# Tuning an antibody Fv against a halobacterial ubiquitin-like protein

The target is a ubiquitin-like domain-containing protein from Halobacteria, possibly a single domain of it: MGERIHVEGTEVPVESGTTVQQLKERLGRDDGELATYEENGEVKVLGDRDIVADAVPEETNIILTDINT

The starting Fv, with each chain numbered sequentially: VH: QVKLQQSGAEFVKAGASVKLSCKTSGYTFTDRFIHWVKQSPGQGLEWIGEILPGDDSTNYNQKFKGKATLTVDKSSSTAYMHLNSLTSEDSAVYYCTSRNGEDESWGQGTTVTVSS VL: DIELTQSPLSLPVSLGDQASISCTSSQSLFSNKYYSLLHWYLQKPGQSPKLLIYTISTRVSGVPDRFSGSGSGTDFTLKISRVEAADLGIYFCSQEGPKSITFGGGTKLEIK

In silico complex, binder last:
């Protein structure tokens, strides 16, 4: 069983080795959406190559934002 | 502590091939891309390509397709780069790196010297 | 196809000076369908490069707050408010995009 994270408030189980790009594809999201999360009140960016389970702790909420709007 | 230990310097003749190694420790080997980067004397940095050890997927800089081949051995947590048909332009320091987000480590570099 | 141009190529300073390094991309790093992330690296003499700034302005853990990154579109800047001896070396910008990663040509920060 993978780690549990949230994407825009919805719980999504994530297997070890899943990239941010693969997560977007699984969720039907656009390649051009920027993934972010909050850490200590700061907004942090996740790159498409980042491995979700390694880059953020369990229960982290990831936000996807269209950077062109 | 993440550590990338690269193989020793290579002194080879033009036309030969070399296989460089990058042994990793301090993280789950399958959970990060490994990148390879070339630094020529007096030059900047050039990205060669990447491999994700978990599924062996690779992506190469077009300039290095046919020149470089990236592989891994998961049992030893070691990444490899094979360079073929060496010329003097391949003389450089080659680095492996591993990063996830802000957490990035580089190997110490392997110097390849190609003689005619 | 994104090229990064750094300026200046060499930046001689006295300790305690402010330093400013420019990185200009050949096209906007944020476009219609995809984006590139802009990073800064420092390579100290005799060492491997080390990630200094992640995604324009985020200092990597352990990087002093005298380092600051900024910029948008095609123009990016790294500033050092008070240069220390430990800051000497070659600074590279890089872009991380969907198809490739590229680096700027480097800026050597050195003592006058």
């Amino acid at each position: 069983m993978g780690e549990r994270i949230h994407v825009e408030g919805t719980e999504v189980p994530v297997e070890s080795g899943t990239t941010v790009q693969q997560l977007k594809e699984r969720l039907g999201r656009d390649d051009g959406e920027l993934a972010t999360y909050e850490e200590n009140g700061e907004v942090k960016v996740l790159g498409d190559r980042d491995i979700v389970a390694d880059a953020v702790p369990e229960e982290t909420n990831i936000i996807l934002t269209d950077i062109n709007t | 502590q993440v550590k990338l230990q690269q193989s020793g310097a290579e002194f080879v003749k033009a036309g030969a091939s070399v296989k460089l190694s990058c042994k990793t420790s301090g993280y789950t080997f399958t959970d990060r891309f490994i990148h390879w980067v070339k630094q020529s004397p007096g030059q900047g940095l050039e990205w060669i390509g990447e491999i994700l050890p978990g599924d062996d997927s690779t992506n190469y800089n077009q300039k290095f397709k046919g020149k470089a081949t990236l592989t891994v051995d998961k049992s030893s947590s070691t990444a490899y780069m094979h360079l073929n048909s060496l010329t003097s332009e391949d003389s450089a320091v080659y680095y492996c790196t591993s990063r996830n987000g802000e957490d990035e480590s580089w190997g110490q570099g392997t110097t390849v010297t190609v003689s005619s | 196809d994104i090229e990064l141009t750094q300026s200046p190529l060499s930046l001689p300073v006295s300790l305690g000076d402010q330093a400013s390094i420019s990185c200009t991309s050949s096209q906007s790093l944020f476009s219609n369908k995809y984006y590139s992330l802009l990073h800064w690296y420092l390579q100290k003499p005799g060492q491997s490069p080390k990630l200094l700034i992640y995604t324009i302005s985020t200092r990597v853990s352990g990087v002093p707050d005298r380092f600051s990154g900024s910029g948008s579109g095609t123009d990016f800047t790294l500033k050092i408010s008070r240069v220390e001896a430990a800051d000497l070396g070659i600074y590279f910008c890089s872009q991380e995009g969907p198809k490739s990663i590229t680096f700027g040509g480097g800026t050597k920060l050195e003592i006058k």

Every structure here is computed rather than measured, as is every verdict on whether a swap strengthens, weakens or maintains binding.

## Target Arg49 and the light-chain loops

We begin with light-chain Glu96Thr, in CDR-L3. The glutamate lies against target Arg49 and forms a salt bridge with it. Predicted affinity falls sharply, and the mutant cannot be placed reliably on the target. Threonine is short and neutral, so the missing charge pair is the likely cause. The starting Fv remains our working design.

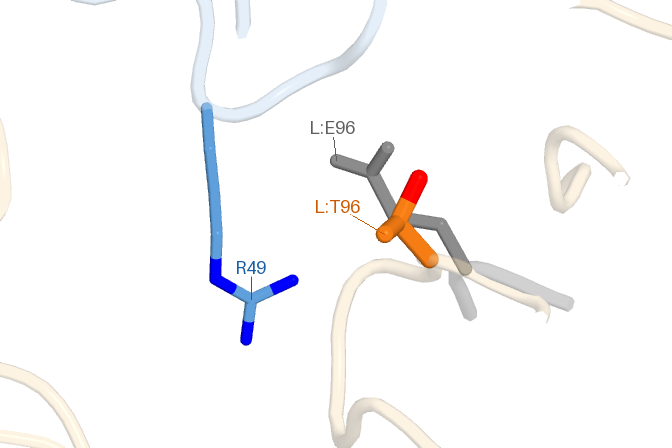
Light-chain Glu96Thr beside target Arg49, with the old side chain gray, the new one orange and target residues blue. Here and below, any dashes link polar atoms that lie close in one sampled model; only those that persist from model to model count as bonds in the text.

Next comes light-chain Lys33Met + Tyr35Trp, in CDR-L1. Lys33 only grazes target Gly32 and Asn68, while Tyr35 rests on target Gly32, Leu34 and Ile67 and hydrogen-bonds to Asp48. This mutant is predicted to bind more weakly. Its binding geometry is uncertain. Tryptophan is bulkier and lacks tyrosine's hydroxyl, which may matter, but the two swaps cannot be separated.

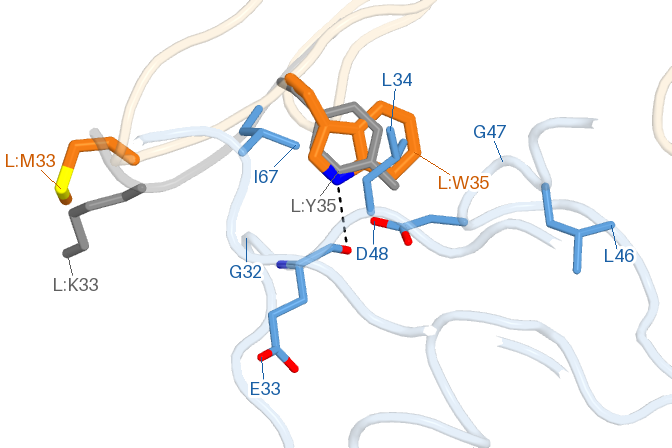
Light-chain Lys33Met + Tyr35Trp, with target residues including Gly32, Leu34, Asp48 and Ile67.

Now take heavy-chain Phe33Glu + light-chain Ser31Thr. Phe33, in CDR-H1, leans on target Arg49, and Ser31 brushes target Asn68. The pair comes out far behind in the prediction, with no dependable model of the complex. An acid near an arginine sounds attractive, but Arg49 already has salt bridges to heavy-chain Glu50 and light-chain Glu96. It may need the aromatic face more, although the threonine could also contribute.

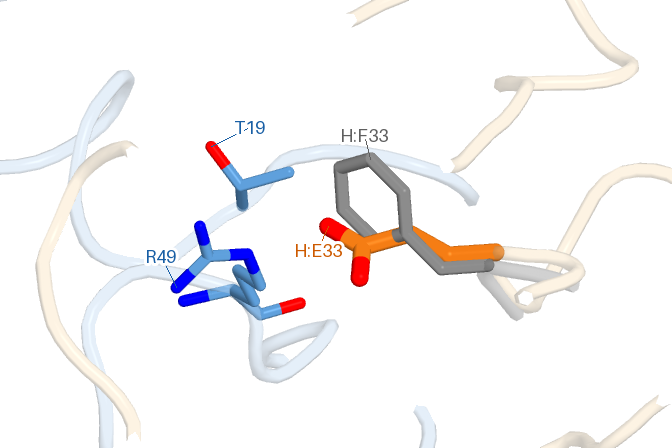
Heavy-chain Phe33Glu laid onto the earlier design's pose, with target Thr19 and Arg49.

Light-chain Tyr34Asn replaces a ring that just skims target Gly32. Predicted affinity is essentially unchanged. The asparagine makes no lasting contact, suggesting that the ring contributes little. We stay with the starting design.

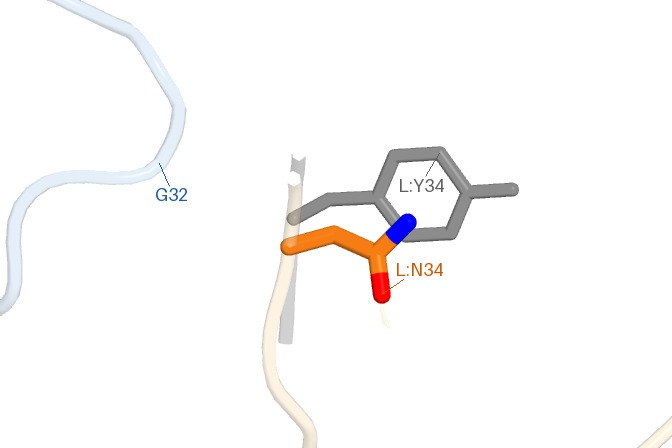
Light-chain Tyr34Asn near target Gly32.

## The heavy chain at target Ile51 and Asp54

Consider heavy-chain Asn100Lys + light-chain Phe30Ile. Asn100, in CDR-H3, sits against target Ile51 and hydrogen-bonds to its backbone and to Asp54. Phe30 covers target Ile67. The swaps are predicted to diminish binding greatly, and no trustworthy arrangement emerges. Lysine could complement the nearby acids, but may be too long for asparagine's backbone bond. Losing the light-chain ring could hurt as well.

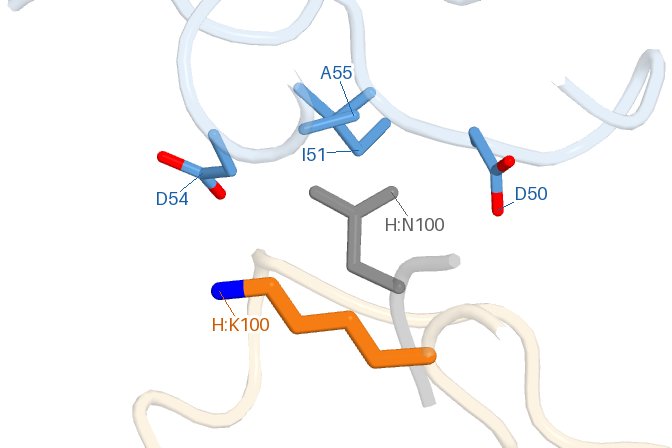
Heavy-chain Asn100Lys among target Asp50, Ile51, Asp54 and Ala55.

We turn to heavy-chain Asp31His + light-chain Asn32Thr. Asp31 has only glancing contact with target Ser16, Gly17, Ile51 and Asp54, while the backbone of Asn32 hydrogen-bonds to target Asn68. Predicted affinity rises, and this becomes the working design.

His31 settles against that same patch and hydrogen-bonds to Ser16 and Asp54, whereas Thr32 merely brushes Asn68. Replacing an acid beside Asp54 with a hydrogen-bond donor is a plausible explanation, though neither swap is tested alone.

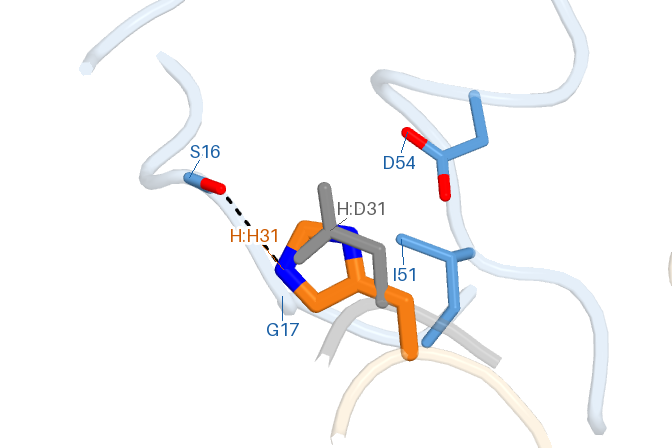
Heavy-chain Asp31His with target Ser16, Gly17, Ile51 and Asp54.

Heavy-chain His31Tyr + Asn100Leu changes that new histidine, with its bonds to target Ser16 and Asp54, and the asparagine bonded to the target Ile51 backbone. The mutant is predicted to bind much more weakly. Its placement is unreliable, so we reason from chemistry: leucine's side chain cannot hydrogen-bond, and tyrosine puts its polar group farther out than histidine does. Either could be responsible.

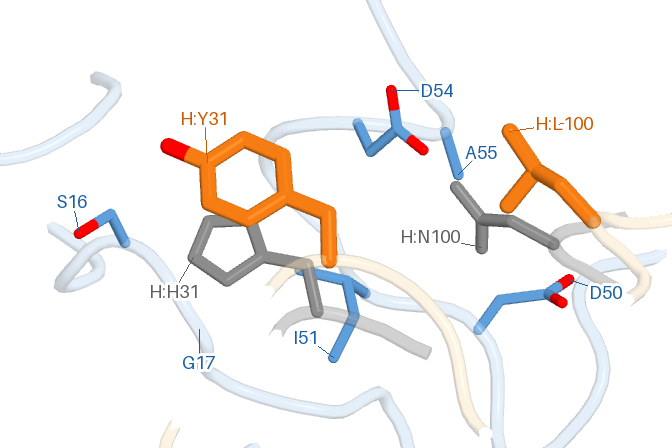
Heavy-chain His31Tyr + Asn100Leu, with target residues including Ser16, Ile51 and Asp54.

In heavy-chain Asn100Asp + Gly101Pro, the old residues bond to the target Ile51 backbone and, through glycine's own backbone, to target Asp50. Predicted affinity drops steeply.

Asp100 has no stable contact, and Pro101 touches target Ala55 without the Asp50 bond. Heavy-chain His31 slips off target Ile51, although light-chain Thr32 moves against target Asn68. Proline has no backbone NH to donate, and aspartate brings negative charge to an acidic patch, so both are suspects.

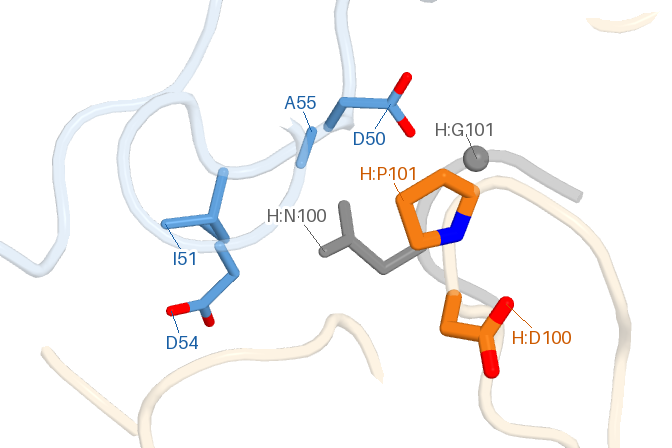
Heavy-chain Asn100Asp + Gly101Pro with target Asp50, Ile51, Asp54 and Ala55.

## The light-chain face and its heavy-chain neighbours

Heavy-chain Phe33Ser + light-chain Tyr35Glu replaces two rings. Phe33 flanks target Arg49, while Tyr35 now lies along target Gly32, Glu33 and Leu34 and bonds to Asp48. The mutant comes out well behind in the prediction, without a credible docked structure. Serine offers little surface, and glutamate would face the target's own acids. Both rings seem valuable, though neither is ever changed alone.

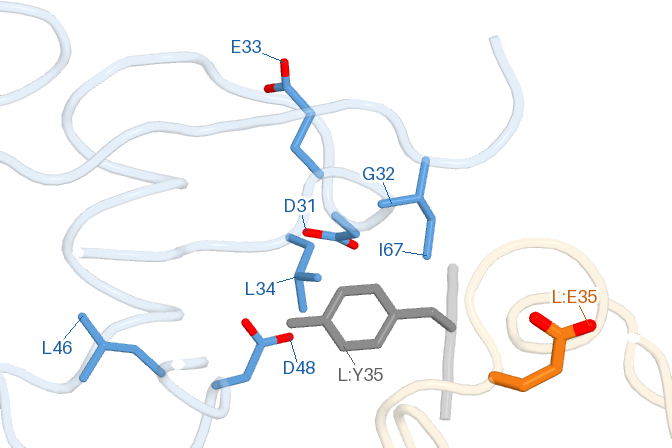
Light-chain Tyr35Glu laid onto the earlier design's pose, with target residues including Glu33, Leu34 and Asp48.

Light-chain Gly97Val adds a side chain where the backbone hydrogen-bonds to target Arg49. The swap is predicted to diminish binding.

That bond survives, and light-chain Tyr35 and Ile101 gain contact with target Val45 and Arg49, respectively. But hydrogen bonds vanish elsewhere: heavy-chain Asn100 to target Ile51, light-chain Ser31 to target Asn68, and light-chain Lys33 to target Gly32. A branched residue here may shift how the whole Fv sits.

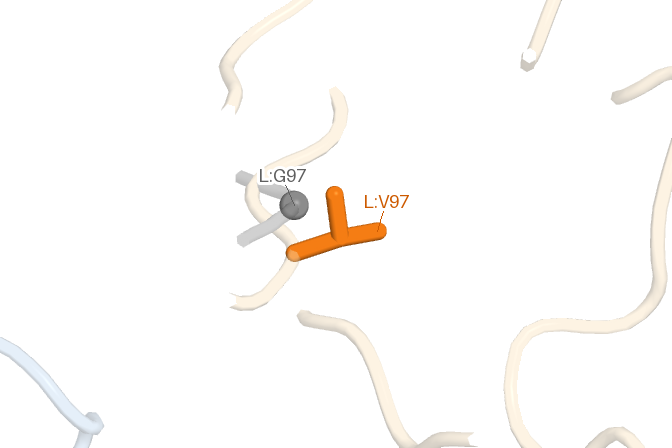
Light-chain Gly97Val, with no target residue close enough to be drawn.

With light-chain Leu37Phe, we enlarge a residue that lightly touches target Leu34, Val45 and Gly47. Predicted affinity falls. The ring does press against these residues and Leu46, but light-chain Thr55 loses target Val45 and heavy-chain His31 loses target Ile51. Extra bulk may fill one spot at the expense of others.

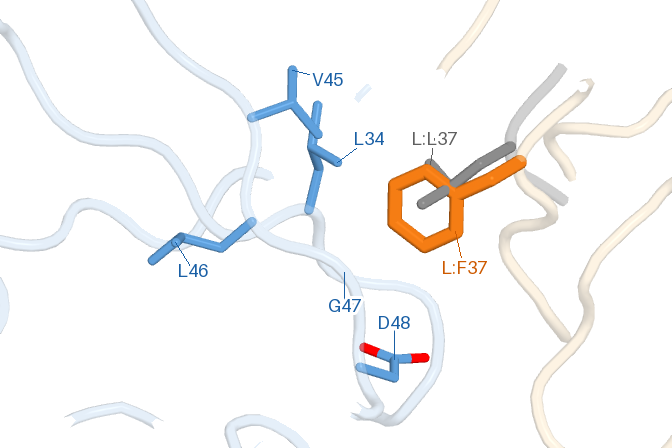
Light-chain Leu37Phe with target Leu34, Val45, Leu46, Gly47 and Asp48.

Light-chain Tyr34Arg + Thr55Ser pairs the tyrosine skimming target Gly32 with a CDR-L2 threonine resting on target Val45. The prediction comes out about level, and the working design stands.

Arg34 also just skims Gly32. Ser55 loosens its hold on Val45 while light-chain Leu37 moves in, perhaps compensating. Heavy-chain His31 loses close contact with target Ile51 and Asp54, and light-chain Ser31 loses its bond to target Asn68, without evident cost.

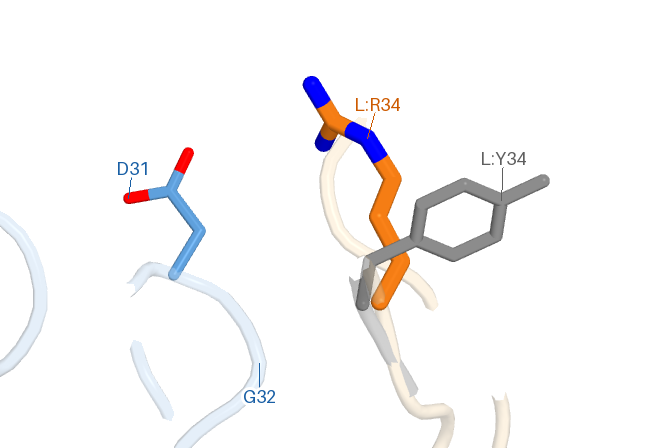
Light-chain Tyr34Arg near target Asp31 and Gly32.

Next is heavy-chain Asn100Tyr + light-chain Thr32Asn. Asn100 bonds to the target Ile51 backbone, and Thr32 grazes target Asn68. The mutant is predicted to bind far more weakly, and its position on the target is unresolved. Because the starting design docks with Asn32, suspicion falls mainly on tyrosine, which may be too large for this site.

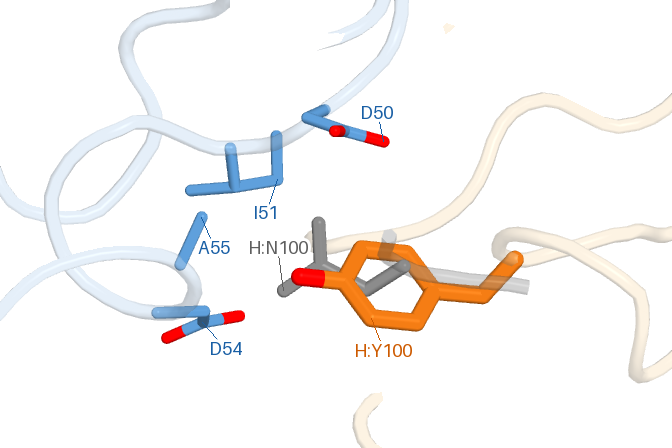
Heavy-chain Asn100Tyr with target Asp50, Ile51, Asp54 and Ala55.

Light-chain Ser31Asp alters a residue whose backbone hydrogen-bonds to target Asn68. Predicted binding holds steady. Aspartate keeps the bond, as we might expect when the main chain makes it, and the working design retains serine.

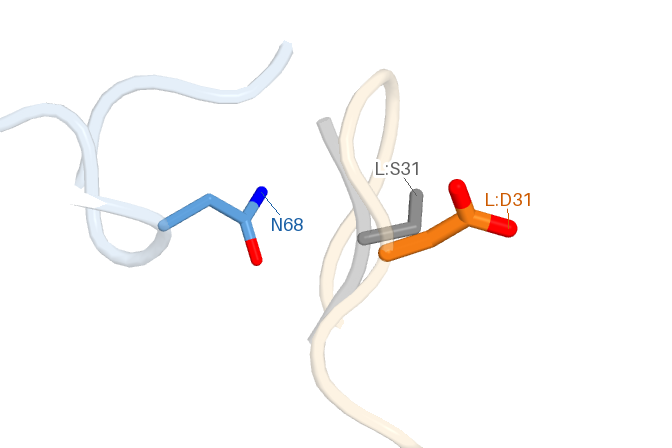
Light-chain Ser31Asp beside target Asn68.

## The heavy-chain loops and the Arg49 site

In heavy-chain Leu52Phe + Gly101Val, the CDR-H2 leucine only just reaches target Thr19, and the glycine bonds through its backbone to target Asp50. Together the swaps are predicted to boost binding, and we carry both forward.

Phe52 lies against target Thr19 and Ile51, while heavy-chain His31 gives up Ile51. Val101 keeps the backbone bond, unlike the earlier proline, and adds contact with target Asp50 and Ala55. Both side chains probably fill spare room, but we cannot divide the credit.

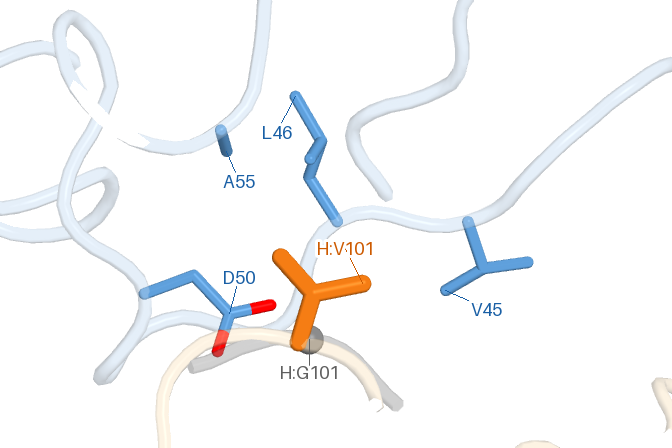
Heavy-chain Gly101Val with target Val45, Leu46, Asp50 and Ala55.

Heavy-chain His31Asp + light-chain Glu96Asp changes the histidine bonded to target Ser16 and Asp54, and the glutamate paired with target Arg49. Predicted affinity falls a long way, leaving no convincing model of the complex. Asp31 returns an acid to the vicinity of Asp54. Asp96 preserves the charge but may fall short of Arg49, so reach could matter too.

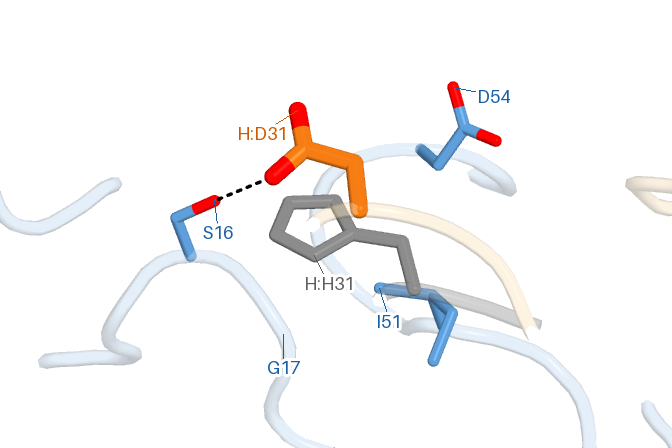
Heavy-chain His31Asp with target Ser16, Gly17, Ile51 and Asp54.

Now consider heavy-chain Asn100Asp + Val101Gly. Asn100 bonds to the target Ile51 backbone, while Val101 bonds to target Asp50 and nestles against it and Ala55. This mutant lands far behind in the prediction.

Both hydrogen bonds persist, and Asp100 touches target Ile51 and Asp54, but its charge sits close to both Asp50 and Asp54. Repulsion probably compounds the loss of valine's contacts. Heavy-chain Asp55 gains a bond to target Gln22, while heavy-chain His31 and light-chain Ser31 lose theirs to target Asp54 and Asn68, respectively.

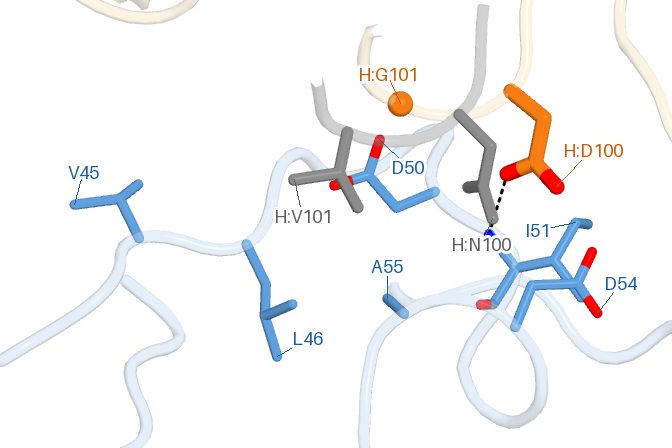
Heavy-chain Asn100Asp + Val101Gly, with target residues including Asp50, Ile51, Asp54 and Ala55.

Heavy-chain Gly54Gln puts a side chain at a CDR-H2 position with no persistent target contact. The mutant is predicted to bind more tightly and becomes the working design. Gln54 hydrogen-bonds to target Gln22 and the Gly17 backbone, and light-chain Tyr54 gains a bond to the target Val45 backbone. The long, neutral amide appears to reach polar partners that glycine leaves unused.

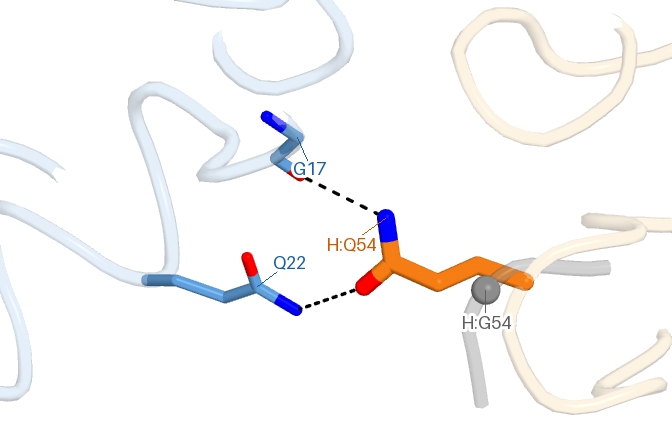
Heavy-chain Gly54Gln with target Gly17 and Gln22.

## The interface as a whole

The best design overall carries heavy-chain Asp31His + Leu52Phe + Gly54Gln + Gly101Val and light-chain Asn32Thr. It is predicted to bind far more tightly than the start, with a confidently modelled interface.

Its sequence is: VH: QVKLQQSGAEFVKAGASVKLSCKTSGYTFTHRFIHWVKQSPGQGLEWIGEIFPQDDSTNYNQKFKGKATLTVDKSSSTAYMHLNSLTSEDSAVYYCTSRNVEDESWGQGTTVTVSS VL: DIELTQSPLSLPVSLGDQASISCTSSQSLFSTKYYSLLHWYLQKPGQSPKLLIYTISTRVSGVPDRFSGSGSGTDFTLKISRVEAADLGIYFCSQEGPKSITFGGGTKLEIK

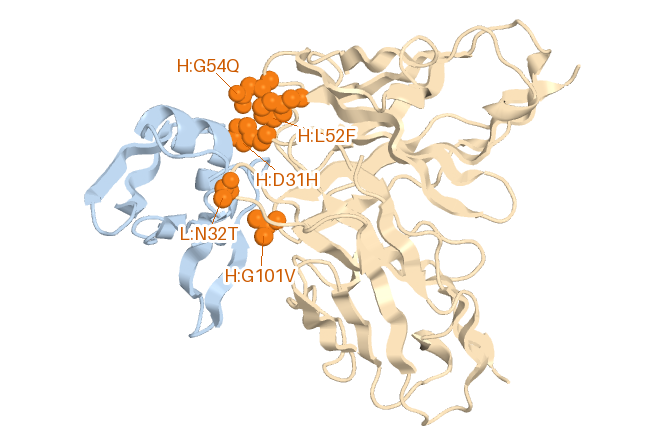
The final complex, with the target pale blue, the binder pale orange and side chains that differ from the start as orange spheres.

So what does this target want? At target Arg49, the predictions favor an aromatic ring at heavy-chain 33 and full-length acids, light-chain Glu96 and heavy-chain Glu50, though the latter is untested. They also favor glycine over valine at light-chain 97.

Around target Asp50, Ile51 and Asp54, they favor histidine at heavy-chain 31, asparagine at 100, and a compact hydrophobic residue at 101 that keeps its backbone NH. Every mutant replacing Asn100 is predicted to bind much more weakly, although each includes another swap. Nearby, the preferred design uses heavy-chain Phe52 against target Thr19, and Gln54 to reach target Gly17 and Gln22.

On the light chain, the predictions favor keeping Tyr35 at target Leu34 and Asp48, and probably Phe30 at target Ile67, while position 34 tolerates varied side chains and 31 accepts aspartate. They disfavor added acids beside the target's aspartates, proline at heavy-chain 101, and extra bulk at light-chain 37, where new contacts come at the cost of existing ones.